Interviewer: A tryptophan near the start of the target's chain stands out in this largely helical site. The target is a CGNR zinc finger domain-containing protein from Hyphomicrobiales, with this sequence: MSVSWINDLIDRYGMTYPRAITERDITERDRDRLHEIAKEFRVIFSMPQDELANFSNAVLEKTRFSPRIMNHGGSGWHIHYYDDFSFDERIRSNTAMSIMSLIIHGEAGRLKTCKAETCGNVFVDTTRNASKVYCDVKTCGNRAHVANFRAKAQNSTPF

The starting design is a 68-residue minibinder: MEDEEDDEEVERLAIILKLLYLKFLIVQLKIRRDRSDDEEEREEIEKQIEELEREYEEAKKELKKLER

Predicted complex (target, then binder):
């Protein structure tokens, strides 16, 4: 798995990020940490909103998250959320901030688990009306439709 | 070395975390754009939004490849 997207985002938007120390390649240790973080964050796709808010706060409490108000060269006062974070602190805090932004903007419901009975994949619904039910309509959606058709064809009538 | 299925599931989650982060950046840039009175600043922010939206769509395509 590639994690080079983190360095690429730092290069293009470094003024909005804590300094990542260097523009070097992501190490194998960084990859292992990203994998651990991904496993830890899987639960957010099945949390109600108040639990999601508590989860996000707990994540930030465990990091060296230290927001500061700053005025860079007269560009205006703003909050600077993360400085000199390690790789995993940066990913955890960025993810927690992303979750908080979803909650604040009424978008937390876009964190979904696929409704296909045998799938259970997690996904982010990016459709305009947040109407997606399956992680992939062409695979999981088709399987669900086939299963419903077979149930009806065998004189089974689920409500 | 873990099973290929476990690596694929973790890779899916890692890409999903990337999508969440890109969405966060896009929202923050849209807020800055909407608050800006400077046309040059708004145009620069708009370019940044377009680039991030392109990367968001590319990450979605990458996620689809893991489903096949």
């Amino acid at each position: 798995m590639s994690v080079s997207w983190i360095n690429d985002l730092i290069d293009r938007y470094g003024m909005t990020y804590p300094r990542a120390i260097t523009e070097r390649d992501i190490t194998e240790r960084d990859r292992d940490r990203l994998h651990e973080i991904a496993k830890e964050f899987r639960v957010i796709f099945s949390m109600p909103q108040d639990e999601l808010a508590n989860f996000s706060n707990a994540v930030l409490e465990k990091t060296r998250f230290s927001p500061r108000i700053m005025n860079h060269g007269g560009s205006g006062w703003h909050i600077h959320y993360y400085d000199d974070f390690s790789f995993d602190e940066r990913i955890r805090s960025n993810t927690a901030m992303s979750i908080m932004s979803l909650i604040i903007h009424g978008e937390a419901g876009r964190l979904k688990t696929c409704k296909a009975e045998t799938c259970g994949n997690v996904f982010v619904d990016t459709t305009r009306n947040a109407s997606k039910v399956y992680c992939d309509v062409k695979t999981c959606g088709n399987r669900a439709h086939v299963a419903n058709f077979r149930a009806k064809a065998q004189n089974s009538t689920p409500f | 070395m873990e099973d290929e299925e476990d690596d694929e599931e973790v890779e899916r989650l890692a890409i999903i975390l990337k999508l969440l982060y890109l969405k966060f950046l896009i929202v923050q840039l849209k807020i800055r754009r909407d608050r800006s009175d400077d046309e040059e600043e708004r145009e620069e922010i708009e370019k940044q939004i377009e680039e991030l939206e392109r990367e968001y769509e590319e990450a979605k395509k990458e996620l689809k490849k893991l489903e096949r």

How do they fit together?

Designer: Every structure and outcome here is computed rather than measured, with each effect resting on how a structure prediction model scores the interface. The binder's first helix lays L13, I16, L20 and F24 against a mostly nonpolar surface that includes target A38, F45, M97 and V124. Its second helix reaches target R12, Y13, T126 and D136. A script chooses the edits and applies them to the template, the best design so far, which is replaced only when a variant ranks higher.

Interviewer: What does R to N at position 35 do?

Designer: Predicted affinity rises, and this variant becomes the template. Neither side chain at this first-helix position holds a steady contact with the target. Elsewhere, binder V10 gains packing on target M1 and binder A14 on the tryptophan, W5, while some packing on target L9 and V122 goes. The contacts don't clearly explain the gain.

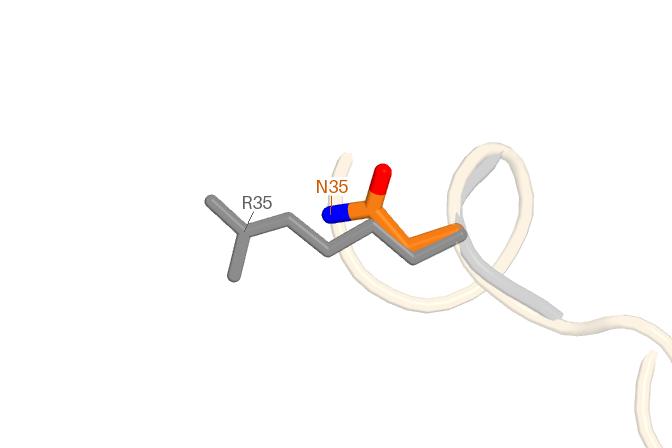
R to N at position 35, with the old binder laid onto the new pose, the old side chain gray and the new one orange; target residues, otherwise blue, are too distant to appear. In every panel, a dashed line is a polar contact in that particular model; some don't hold up in repeat predictions, and the text doesn't count them.

Interviewer: And L to I at position 22?

Designer: It ranks about the same, so the template stays. The isoleucine rests against target L9, where leucine has no steady partner, and binder L25 meets target Y13. Other contacts disappear, including binder D7's hydrogen bond to target H35, so gains and losses may cancel.

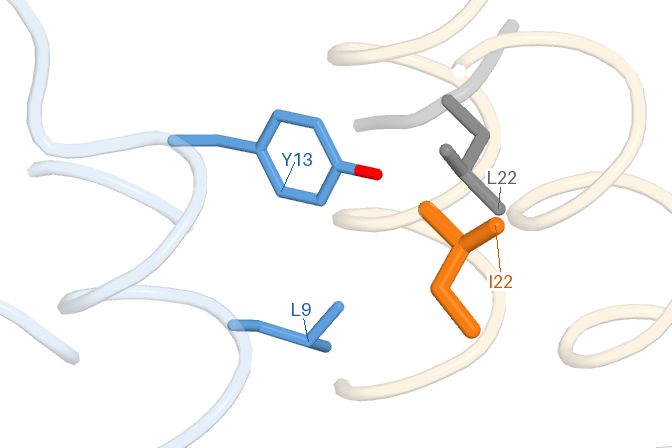
L to I at position 22, with target L9 and Y13.

Interviewer: What about R to H at position 12 with V to L at position 27?

Designer: That variant ranks far lower. In the template, binder R12 only grazes target N121 and V122, as V27 does target S101 and H105. With both edits, the binder cannot be placed reliably, and neither edit can be singled out.

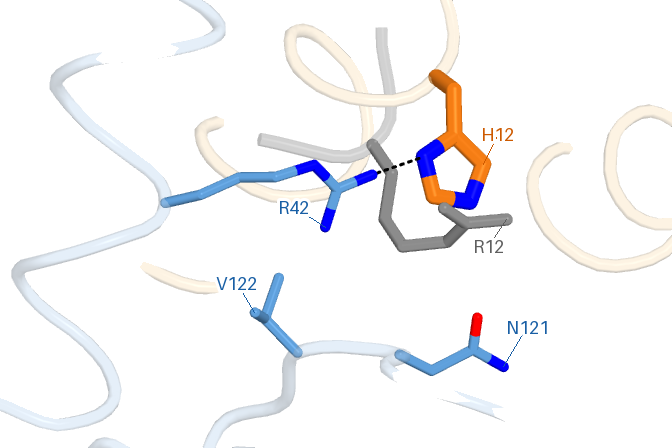
R to H at position 12, with target R42, N121 and V122.

Interviewer: How about A to G at position 14 and L to A at position 22?

Designer: Predicted affinity falls sharply, and the binding arrangement becomes uncertain. Binder A14 sits against target W5 in the template, while L22 has no steady contact. Glycine removes that methyl group and tends to loosen a helix, a plausible cause, though the other edit may contribute.

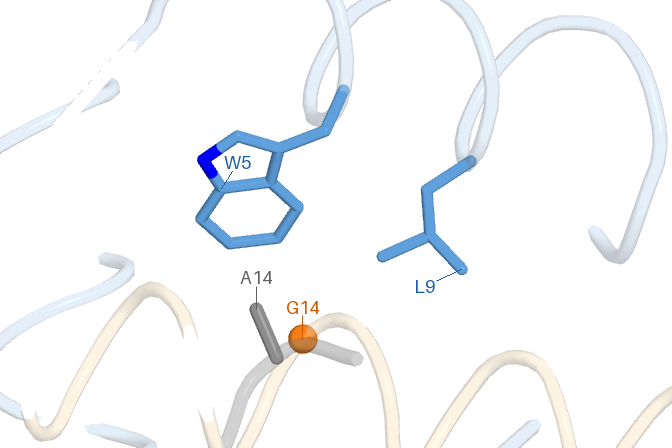
A to G at position 14, with target W5 and L9.

Interviewer: What comes of L to I at position 20?

Designer: It is inferior by the score. Binder L20 nestles against target L111 and V124 and has a backbone hydrogen bond to S98. Isoleucine touches target S98 and L111 but loses that bond and the V124 contact. The side chains are equal in size, so branching closer to the backbone probably fits less well.

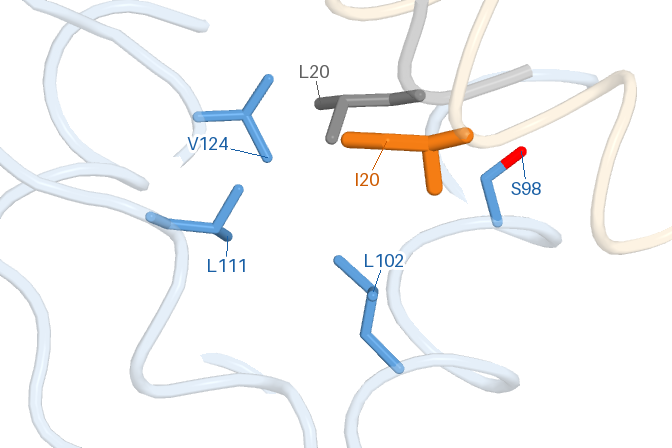
L to I at position 20, with target S98, L102, L111 and V124.

Interviewer: And V to I at position 27 together with R to I at position 68?

Designer: This ranks much lower, with no dependable pose. Binder V27 only brushes target S101 and H105, and the terminal R68 scarcely reaches target D136 and T139. Such faint contacts don't explain so large a drop.

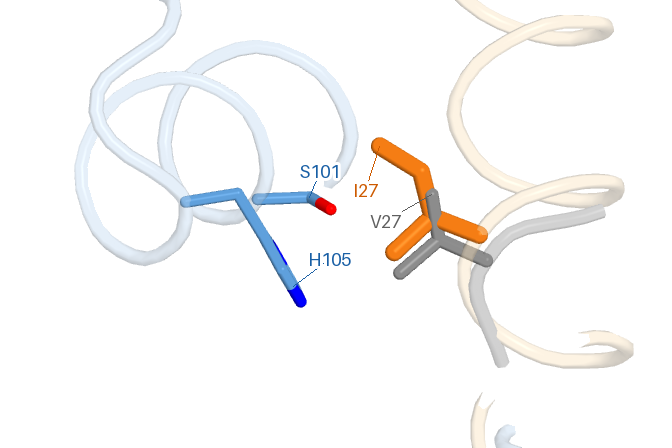
V to I at position 27, with target S101 and H105.

Interviewer: What happens with I to F at position 16?

Designer: Predicted affinity falls steeply. Binder I16 fits against target F45 and V124, whereas the phenylalanine variant has no trustworthy placement. Both residues are hydrophobic, which suggests that the rigid ring is too bulky for this spot.

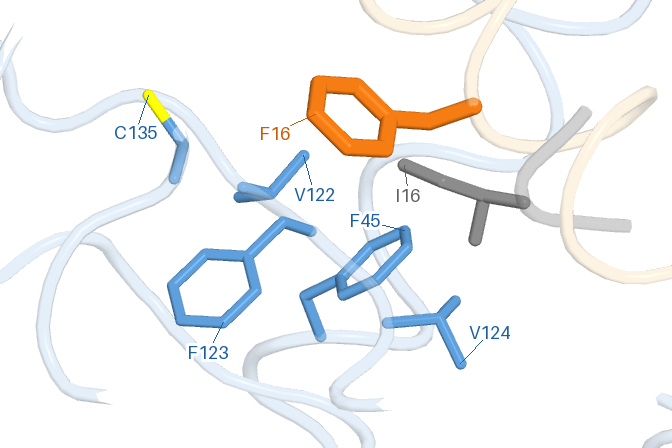
I to F at position 16, with target F45, V122, F123, V124 and C135.

Interviewer: And D to Y at position 7?

Designer: The variant ranks lower. Binder D7, early in the first helix, forms a salt bridge with target R31 and a hydrogen bond with H35. Tyrosine trades these for packing on target M1. Binder R12 also gains a hydrogen bond to target N121, but the new contacts apparently don't repay the lost charge pairing.

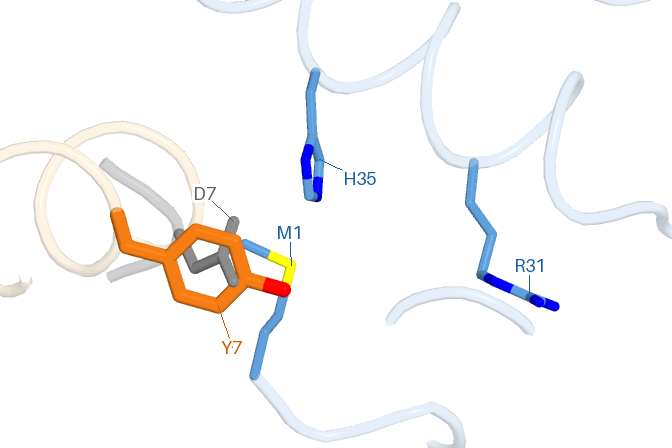
D to Y at position 7, with target M1, R31 and H35.

Interviewer: What about E to M at position 11 with R to Q at position 68?

Designer: The pair is superior by the score, and both edits enter the template. Binder M11 lies against target W5 as the glutamate does, and its flexible, nonpolar chain may suit that aromatic ring better. Binder Q68 just skims target K138 instead of D136 and T139. Binder A14 also gains target L9, and L17 gains target F41, while K60 leaves target T126. Neither edit can take the credit alone.

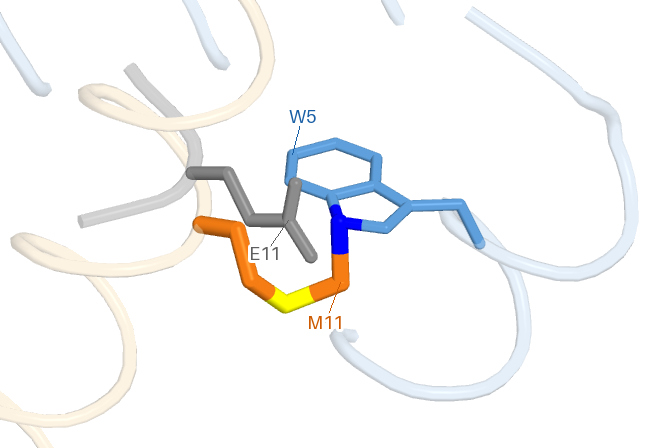
E to M at position 11, with target W5.

Interviewer: How does E to Q at position 62 fare?

Designer: Predicted affinity falls. Binder E62, on the second helix, forms a salt bridge with target R12, which glutamine hardly touches. The two have similar shapes, so the charge probably matters. Separately, the binder's own R12 loses its hydrogen bond to the backbone of target V122.

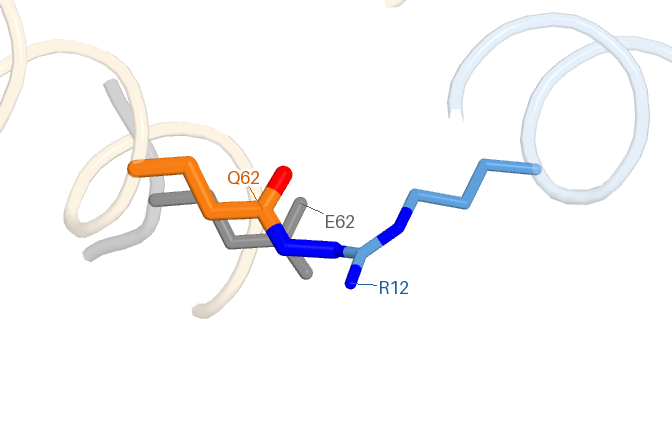
E to Q at position 62, with target R12.

Interviewer: And Q to T at position 28?

Designer: It is far inferior by the score. Binder Q28 has only a glancing contact with target S101, threonine has no steady one, and binder L17 comes off target F41. Threonine is less comfortable in helices and might disturb the first one, but the local contact alone doesn't account for the effect.

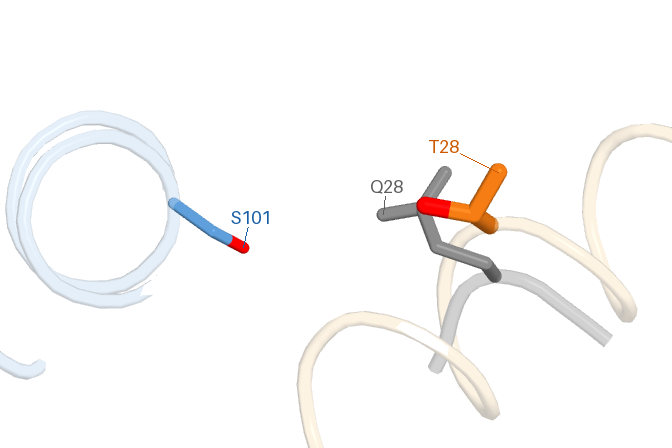
Q to T at position 28, with target S101.

Interviewer: What follows from L to Y at position 13 and E to Y at position 62?

Designer: Predicted affinity falls a long way, and no reliable pose emerges. In the template, binder L13 sits on target A38 and F45, and E62 pairs with target R12. Tyrosine could crowd the first site and cannot supply the charge at the second, so either or both may be responsible.

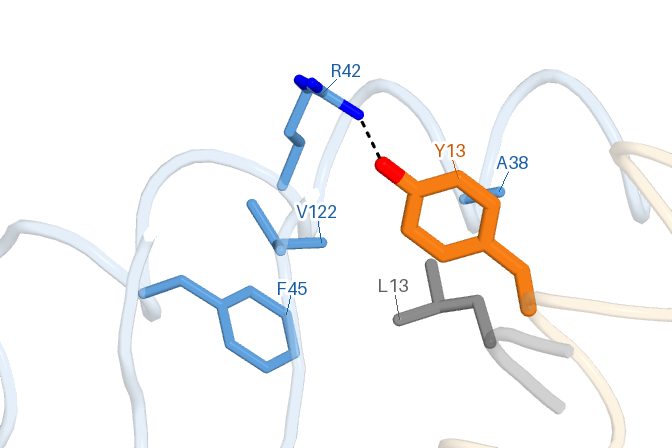
L to Y at position 13, with target A38, R42, F45 and V122.

Interviewer: What about E to Y at position 55?

Designer: It ranks higher and becomes the template. Neither residue at this second-helix position touches the target steadily, and the only other change is that binder R12 stops packing against target N121. The contacts leave this gain unexplained.

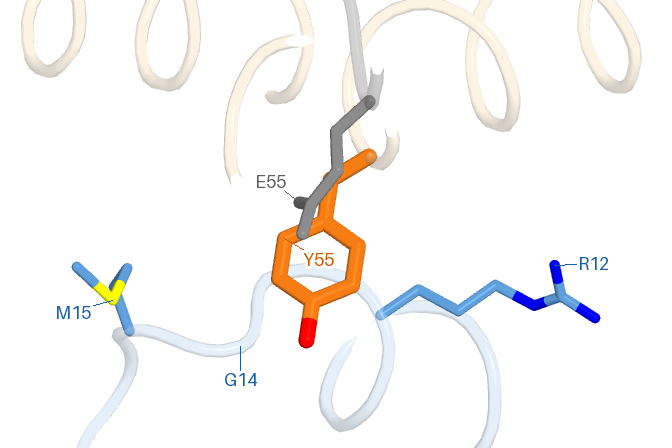
E to Y at position 55, with target R12, G14 and M15.

Interviewer: And K to Y at position 18?

Designer: That is inferior by the score. Like lysine, the tyrosine lies against target Y13 with a backbone hydrogen bond, and it adds packing on target R12. However, hydrogen bonds disappear between binder D7 and the target M1 backbone, and between binder E62 and target W5. Accommodating the ring may cost more elsewhere than it earns locally.

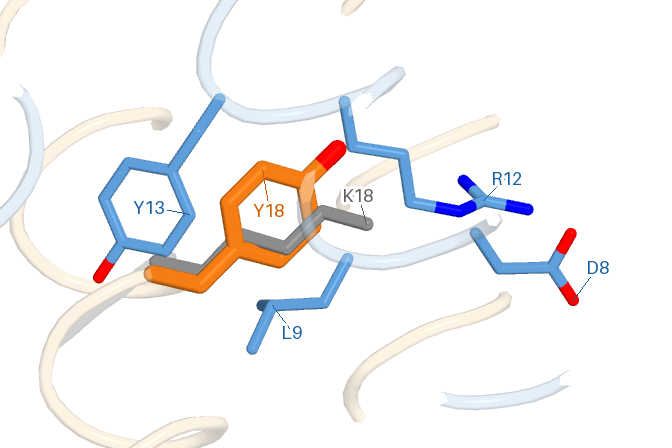
K to Y at position 18, with target D8, L9, R12 and Y13.

Interviewer: What do D to E at position 7 and M to E at position 11 give?

Designer: The variant ranks far lower. Binder E7 keeps the hydrogen bond to target H35 but loses aspartate's salt bridge with R31 and its contacts with M1. Binder E11 touches target M1 but not W5, whereas methionine reaches both. Side-chain length may matter at position 7 and nonpolar character at 11, though this pair cannot separate them.

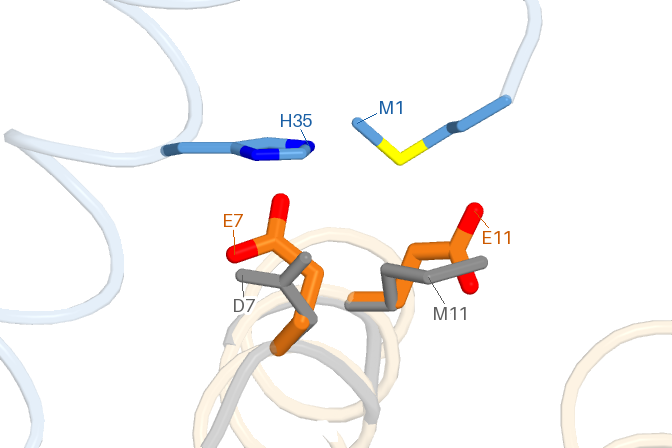
D to E at position 7 and M to E at position 11, with the old binder laid onto the new pose, beside target M1 and H35.

Interviewer: How about R to E at position 12?

Designer: Predicted affinity falls. Binder R12 hydrogen-bonds to the backbone of target V122 and leans on V137, while glutamate merely grazes target R143. The pose shifts, and binder E67 loses its packing on target D136 and its backbone bond with K138. Arginine's reach and ability to donate hydrogen bonds probably help hold this edge in place.

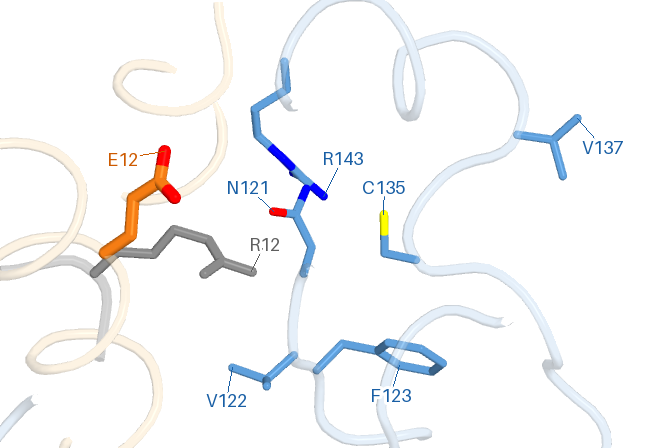
R to E at position 12, with target N121, V122, V137 and R143 among the residues drawn.

Interviewer: And D to N at position 7 with Y to W at position 55?

Designer: This is much inferior by the score. Neutral N7 retains the hydrogen bond to target H35 but gives up R31 and M1. Binder W55 only brushes target R12, where tyrosine has no steady contact. Binder M11, I15 and L17 also lose packing on target M1, W5 and F41, respectively. Every replacement of D7 loses the salt bridge, making it a suspect, but the tryptophan may share the blame.

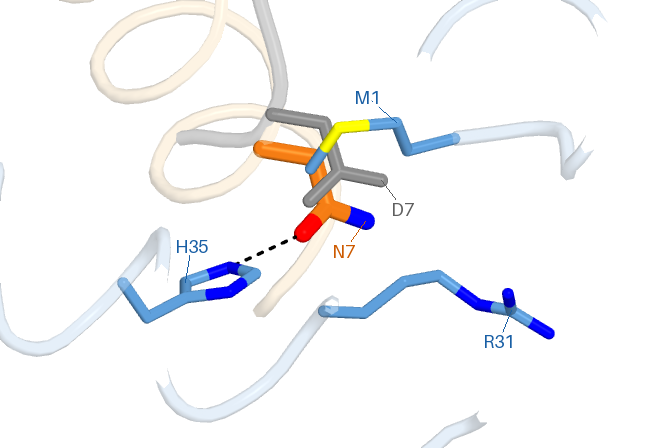
D to N at position 7, with target M1, R31 and H35.

Interviewer: What about Y to F at position 21 with Y to W at position 56?

Designer: It ranks lower. Binder F21 keeps tyrosine's contact with target N94 and adds M15, Y81 and a backbone hydrogen bond to S98. Binder W56 settles onto target T126, which Y56 scarcely reaches. Yet binder E67 loses its hold on target D136, V137 and K138, a loss that may outweigh the added packing.

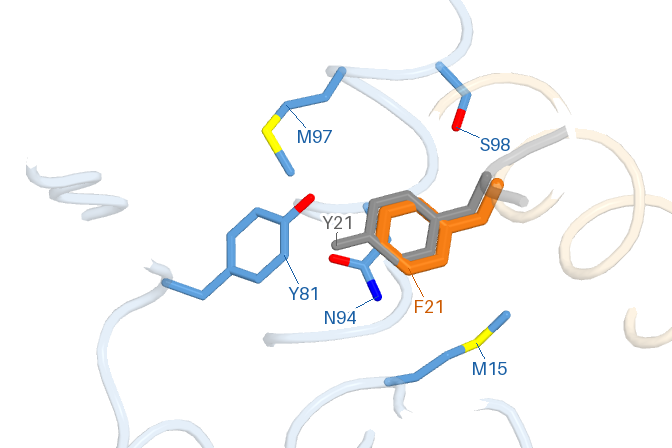
Y to F at position 21, with target M15, Y81, N94, M97 and S98.

Interviewer: Which design comes out best overall?

Designer: The one carrying E to M at position 11, R to N at position 35, E to Y at position 55 and R to Q at position 68. It ranks far higher than the start, and its interface is predicted with confidence. Its sequence is: MEDEEDDEEVMRLAIILKLLYLKFLIVQLKIRRDNSDDEEEREEIEKQIEELERYYEEAKKELKKLEQ

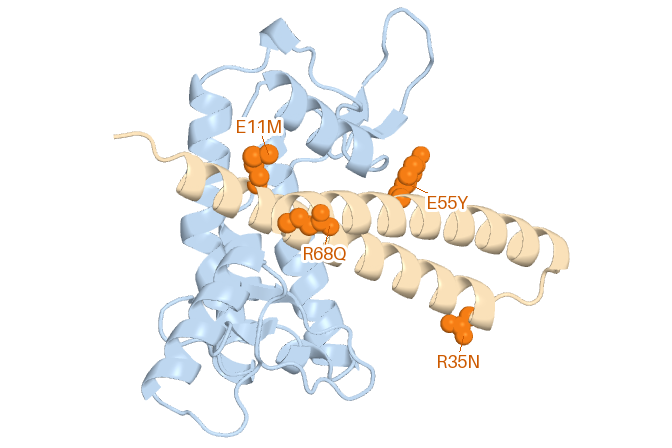
The whole final complex, with the target pale blue, the binder pale orange and the side chains that differ from the start as orange spheres.

Interviewer: So what does this target want from a binder?

Designer: The predictions favor a helix with a closely fitted nonpolar face. Binder L13 and I16 cover target F45, L17 meets target F41, L20 meets target L111 and V124, and the rings of Y21 and F24 lie along target N94 to S101. Binder M11 and I15 cover target W5, although methionine's benefit is never isolated.

Around that face, they favor specific polar partners on the binder: aspartate at 7 for target R31 and H35, arginine at 12 for the target V122 backbone, lysine at 18 beside target Y13, and glutamate at 62 near target W5 and R12. Binder E67's backbone bond with target K138 also seems worth keeping. Asparagine at 35 and tyrosine at 55 are preferred without any steady contact to explain why.

They disfavor phenylalanine at 16, isoleucine at 20, threonine at 28, and removing the charges at 7, 12 or 62. Larger rings that add local packing are also best avoided when established contacts elsewhere are lost in exchange.